The target was a transporter from Ignatzschineria, possibly a single domain of it.

Target sequence: MQKVSARNQLVGKVSAIFEGSVNNEVIVTLDNGDELVTVITKQSCSTLDIAIGTKVMAIIKAPWVVLASPDCQWQFSARNQFEGTITSVMEGAVNSTIHFTTSKGLTLCAVVTNESVEGMGLEKGKDILGLVKASSIILATEKH

Starting nanobody, numbered sequentially rather than by an antibody scheme: EVQLVESGGGLVQAGGSLRLSCVASGIDLSDDDLAWYRQPPGNERDWVATIIGDDTILADSVKGRFTVSRDNAKNTLYLQMNSLEPEDTATYYCWDQDSGIWGQGTLVTVSS

Every structure and every effect on binding described here was computed, and none was measured.

The first trial made the change Ile52Pro in the binder's CDR2, where isoleucine rested against the target's Thr87, His99 and Thr107. Predicted affinity decreased, and the starting design remained the incumbent. Proline kept Thr87 and Thr107 but no longer reached His99. Elsewhere in the binder, Asp33 and Thr50 gained contacts while Trp47 and Asp55 lost some. The short, rigid ring probably both covered less of the target and shifted its neighbours.

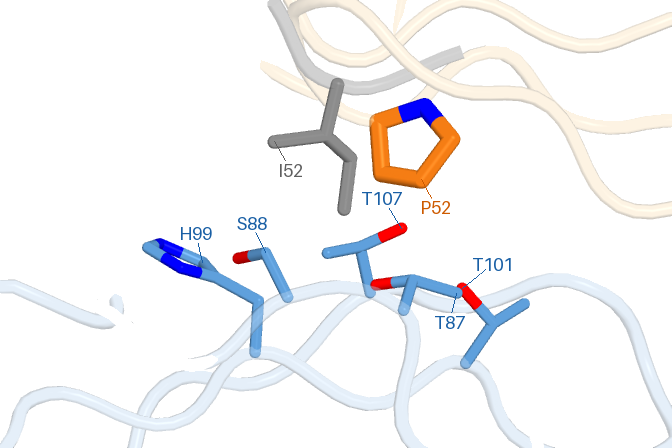
Ile52Pro, with the old side chain in gray, the new one in orange, and target residues Thr87, Ser88, His99, Thr101 and Thr107 in blue. Dashes in these pictures mark polar contacts in a single prediction; the text counts only contacts that most of the models share.

Next came Asp32His, at a CDR1 position with no steady contact with the target. This design was predicted to bind more tightly and became the incumbent. Histidine made no lasting contact either, so the contacts did not explain the gain. An indirect effect on loop shape or overall charge was possible.

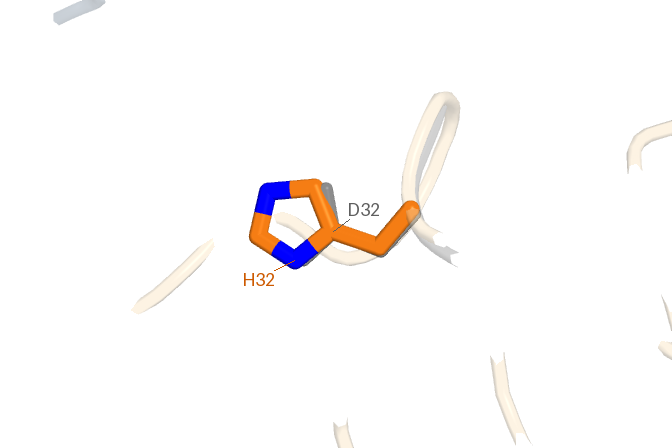
Asp32His, with no target residue near enough to be drawn.

Asp55Thr altered a CDR2 aspartate that lay against the target's Thr87 and Ser88 and formed a salt bridge with its Lys124. Predicted affinity decreased sharply, and the change was dropped. The binder could no longer be placed on the target with confidence, leaving no new contacts to interpret. Threonine branches right beside the backbone, and that shape may have suited this part of the loop poorly.

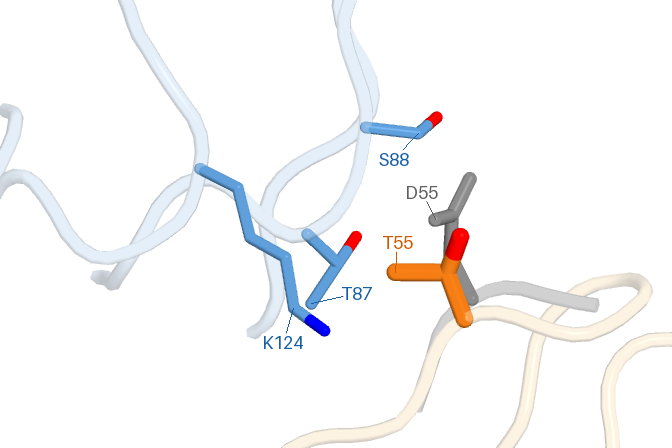
Asp55Thr with target residues Thr87, Ser88 and Lys124.

In CDR3, Asp98Asn replaced an aspartate that did not consistently touch the target. Predicted affinity increased, so Asn98 joined His32 in the incumbent. Asparagine also stayed out of steady contact. Because it keeps roughly the shape of aspartate without the negative charge, a longer-range electrostatic effect was plausible, but no contact accounted for the result.

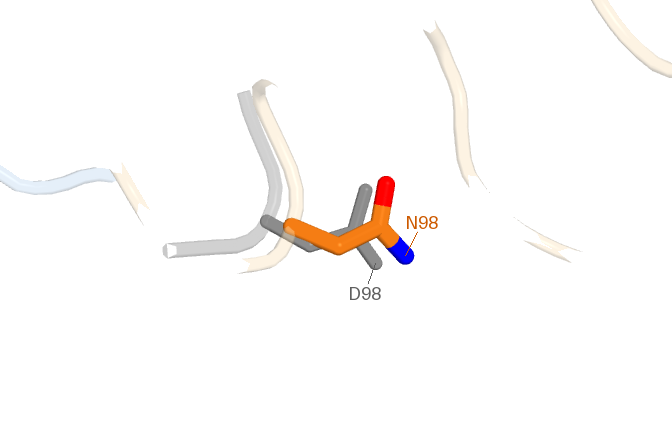
Asp98Asn, with no target residue close enough to appear.

Leu29Ile exchanged one hydrophobic isomer for another in CDR1, where the leucine had no stable contact with the target. Predicted affinity was essentially unchanged, and the incumbent kept leucine. Isoleucine likewise stayed off the interface, which suggested that the position of the branch mattered little here.

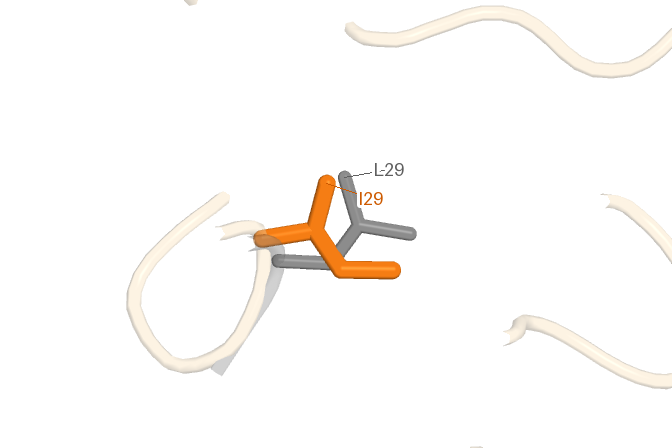
Leu29Ile, with no target residue within drawing range.

Gly100Ser added a side chain to CDR3 where glycine only grazed the target's Asp31. The variant was predicted to bind more tightly, and the change was carried forward. Serine settled against the target's Val11 and formed a hydrogen bond with Asp31. A small side chain probably filled space that glycine had left empty, and it may also have made the loop less flexible.

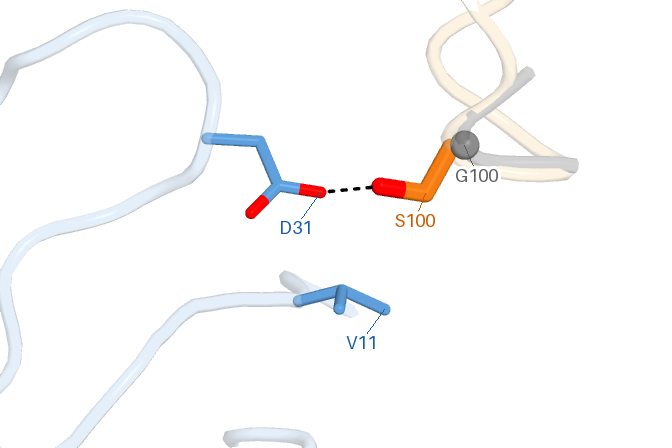
Gly100Ser with target residues Val11 and Asp31.

Ile52Lys put a long, positively charged side chain in place of the CDR2 isoleucine that covered the target's Thr87, His99 and Thr107. The resulting design was predicted to bind more weakly than the incumbent and was set aside. Lysine lay against His99 and hydrogen-bonded to it but left both threonines, while the binder's Asp33 picked up contact with Thr107. The new hydrogen bond apparently did not repay the loss of broader packing.

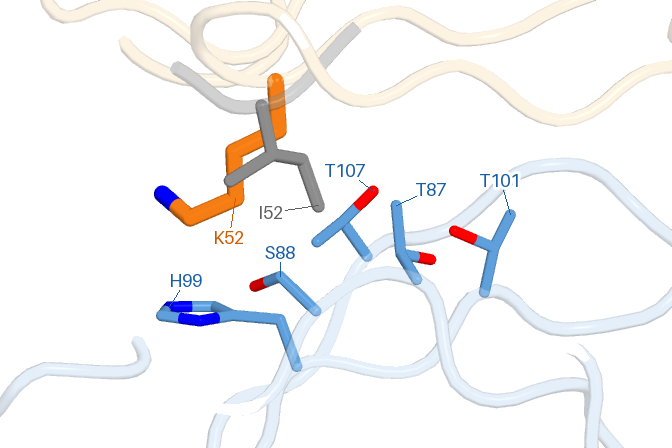
Ile52Lys with target residues Thr87, Ser88, His99, Thr101 and Thr107.

Thr50Leu enlarged a CDR2 residue that made only glancing contact with the target's Thr101, Gly105 and Thr107. A large decrease in predicted affinity followed, and threonine stayed. No reliable bound arrangement emerged for this variant, so the cause was uncertain. Leucine may have fitted the available space badly, since light contact does not necessarily mean there is a cavity to fill.

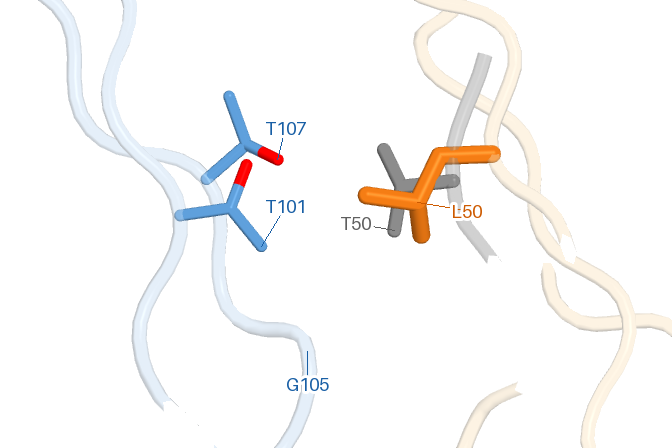
Thr50Leu with target residues Thr101, Gly105 and Thr107.

Asp55Trp placed the largest side chain at the CDR2 position where aspartate touched the target's Thr87 and Ser88 and paired with its Lys124. Predicted affinity decreased greatly, leaving the incumbent in place. Tryptophan still touched those residues and also reached the target's Met90, although the salt bridge was gone. The wider contact was evidently no advantage, perhaps because the bulky ring was hard to accommodate where a compact polar group had been.

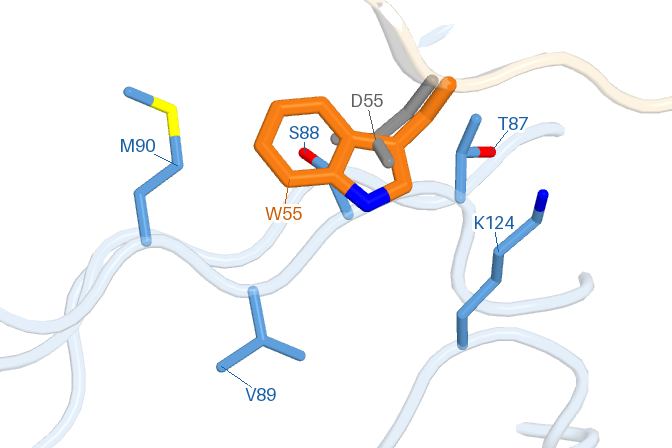
Asp55Trp with target residues Thr87, Ser88, Val89, Met90 and Lys124.

Asp55Tyr replaced the same aspartate, beside the target's Thr87, Ser88 and Lys124, with an aromatic ring bearing a hydroxyl. This design was predicted to bind far more weakly and was not kept. Tyrosine touched Thr87 and Lys124 but lost Ser88 and the salt bridge. Although the binder's Thr50 gained contact with target Thr101, its Trp47 lost that residue, its Ile52 lost target His99, and its Ser100 lost the hydrogen bond to target Asp31. Such scattered losses suggested that bulk here had nudged the whole binder out of position.

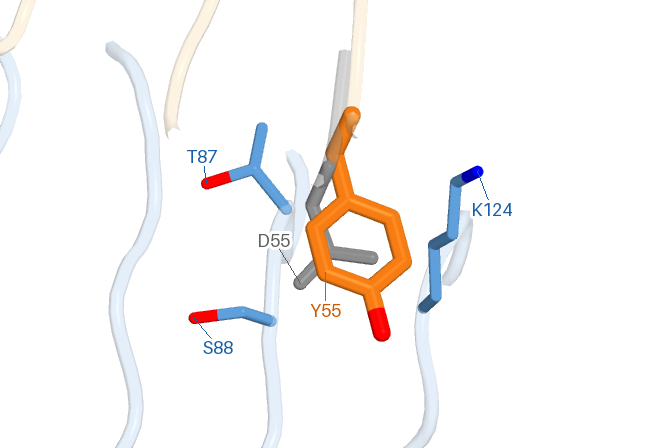
Asp55Tyr with target residues Thr87, Ser88 and Lys124.

Further along CDR2, Ile57Pro changed a residue that lay across the target's Thr85, Thr87 and Thr101. Predicted affinity decreased steeply, and the incumbent stood. Proline retained only Thr87, and the binder's Asp55 lost contact with target Ser88. Threonines carry methyl groups, so a cluster of them on strands can offer isoleucine a partly nonpolar surface. Proline probably gave up much of that packing while also constraining the backbone.

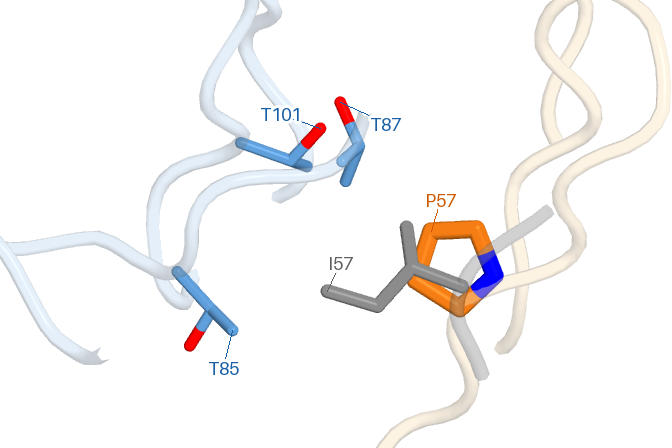
Ile57Pro with target residues Thr85, Thr87 and Thr101.

Asp33Ile introduced a hydrophobic side chain in CDR1, where aspartate only brushed the target's His99 and Thr107. Predicted affinity increased, and the new incumbent carried Ile33 along with His32, Asn98 and Ser100. The isoleucine packed against Thr107, taking over that contact from the binder's Ile52. A nonpolar group probably suited this spot better than a carboxylate, which is costly to shield from water without a good partner.

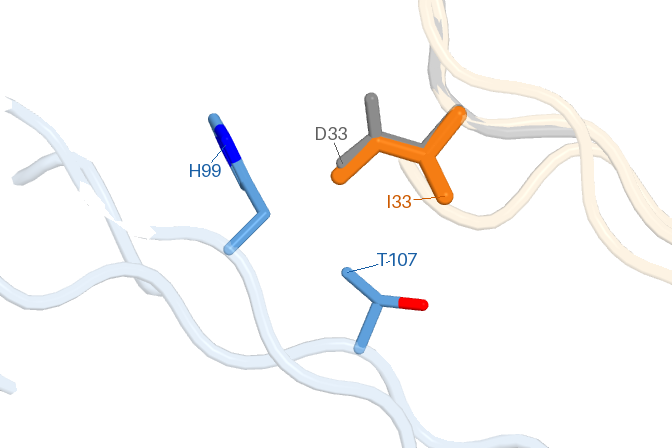
Asp33Ile with target residues His99 and Thr107.

Thr50Leu was then tried with Ile33 present, the CDR2 threonine still only skimming the target's Thr101, Gly105 and Thr107. The variant was predicted to bind more weakly, and threonine was retained. This time a bound arrangement could be modelled, but leucine merely grazed the same residues and the target's Thr87. Its extra size brought no firm packing, consistent with a poor fit in both backgrounds, though the penalty was smaller in this one.

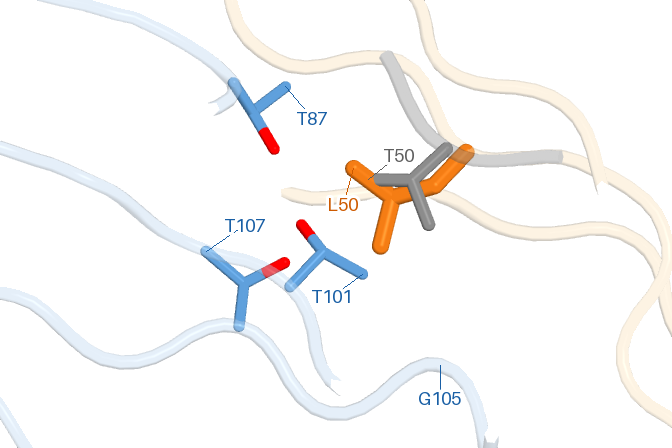
Thr50Leu with target residues Thr87, Thr101, Gly105 and Thr107.

Asp55Asn substituted a neutral amide for the CDR2 aspartate, which now packed against the target's Thr87, Ser88 and Lys124 and maintained its salt bridge to the lysine. Predicted affinity stayed about the same, and the incumbent kept aspartate. Asparagine held on to Thr87 and Ser88 but lost Lys124, so the salt bridge appeared dispensable. Set beside the threonine, tryptophan and tyrosine variants, this implied that the compact polar shape shared by aspartate and asparagine mattered more than charge.

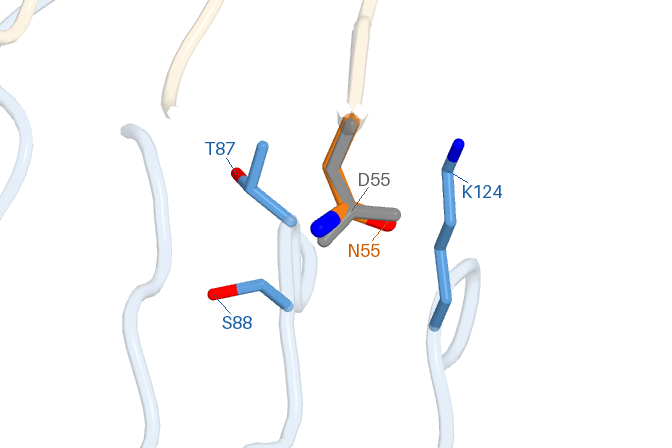
Asp55Asn with target residues Thr87, Ser88 and Lys124.

Gln97Ile changed a CDR3 glutamine that leaned on the target's Thr107 and hydrogen-bonded to its backbone. The design was predicted to bind much more weakly and was discarded. Isoleucine made only faint contact with the target's Gly105 and Thr107, and a new hydrogen bond from binder Asp55 to target Ser88 did not compensate. Glutamine's reach and amide tip were probably both useful, because a shorter hydrocarbon side chain cannot satisfy a polar backbone group.

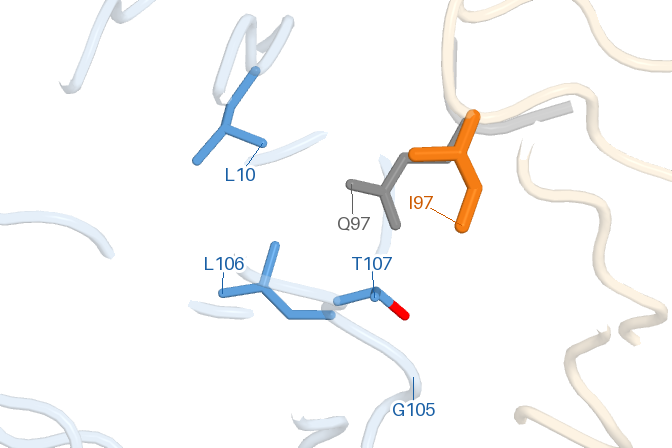
Gln97Ile with target residues Leu10, Gly105, Leu106 and Thr107.

Ser100Thr added a methyl group to the CDR3 serine that touched the target's Val11 and hydrogen-bonded to its Asp31. There was no appreciable change in predicted affinity, so serine remained. Threonine kept the Val11 contact but lost the hydrogen bond, and the binder's Tyr37 lost contact with target Asn32. The earlier gain over glycine may therefore have owed more to packing against Val11, or to a steadier loop, than to the hydrogen bond.

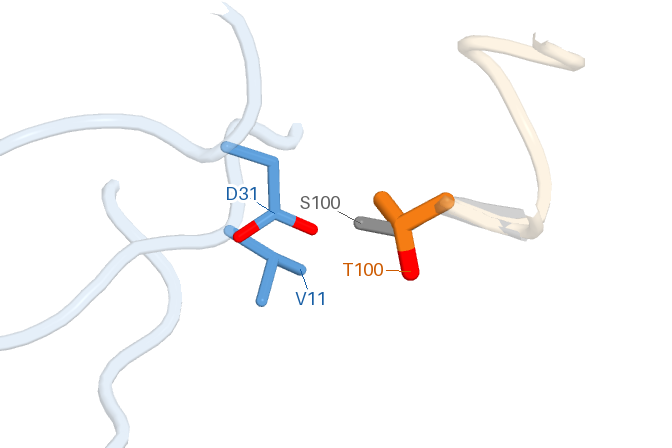
Ser100Thr with target residues Val11 and Asp31.

Ile52Trp brought a large aromatic ring to the CDR2 position where isoleucine now bridged the target's Thr87 and His99. Predicted affinity decreased, and the change was not adopted. Tryptophan touched His99 and the target's Met90 but left Thr87. Like proline and lysine before it, it failed to cover Thr87 and His99 together, which was plausibly isoleucine's main contribution.

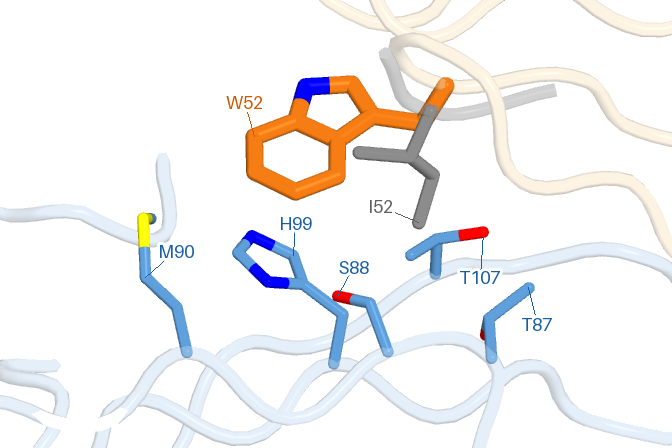
Ile52Trp with target residues Thr87, Ser88, Met90, His99 and Thr107.

Thr56Asp placed a negative charge in CDR2, where threonine lightly touched the target's Thr87 and Lys124. The variant was predicted to bind about as tightly as the incumbent, which was retained. Aspartate formed a salt bridge with Lys124, and the binder's Trp47 gained contact with target Ser103. As at binder position 55, pairing with this lysine seemed worth little, perhaps because water already stabilised both charges.

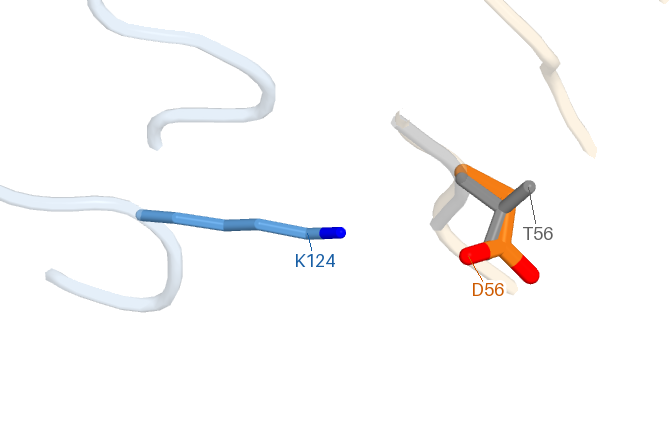
Thr56Asp with target residue Lys124.

The best design overall combined Asp32His, Asp33Ile, Asp98Asn and Gly100Ser. It was predicted to bind far more tightly than the starting nanobody, and its interface was modelled with confidence.

Final sequence: EVQLVESGGGLVQAGGSLRLSCVASGIDLSDHILAWYRQPPGNERDWVATIIGDDTILADSVKGRFTVSRDNAKNTLYLQMNSLEPEDTATYYCWDQNSSIWGQGTLVTVSS

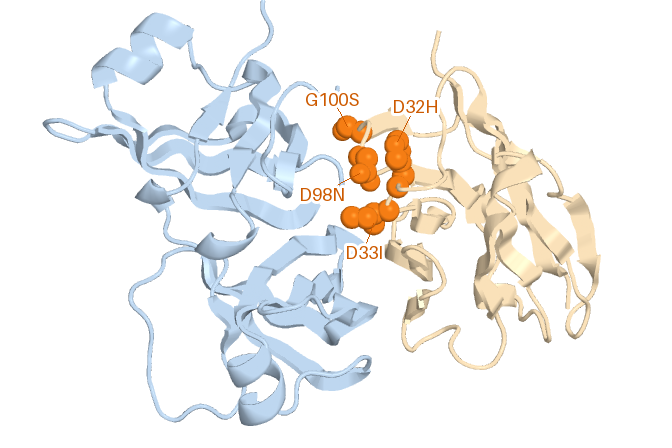
The whole final complex, with the target in pale blue, the binder in pale orange, and the side chains that differ from the start as orange spheres.

Taken together, the predictions favored a binder that laid medium-sized aliphatic side chains on the target's threonine-rich strands: Ile33 on Thr107, Ile52 across Thr87 and His99, and Ile57 across Thr85, Thr87 and Thr101. Around these they favored polar residues of particular sizes. Binder position 55 did best with aspartate or asparagine against target Thr87 and Ser88, position 97 with glutamine reaching the backbone of target Thr107, and position 100 with serine or threonine against target Val11. Histidine at binder position 32 and asparagine at 98 were preferred to aspartate, for reasons the contacts did not reveal.

Aromatic residues of the binder completed the modelled interface, although no trial varied them. Framework Tyr37 touched target Asn32 and Lys104 and hydrogen-bonded to the backbone of Lys104 and Gly105. Framework Trp47 covered target Thr101, Lys104 and Gly105, and Trp95 in CDR3 met target Asn32.

The predictions disfavored proline at binder positions 52 and 57, lysine or tryptophan at 52, leucine at 50, threonine or large aromatic rings at 55, and isoleucine at 97. Neither reaching for the target's Met90 nor adding a salt bridge to its Lys124 increased predicted affinity. What the predictions favored was a side chain sized to its place that preserved the existing packing and the hydrogen bonds to the target's backbone.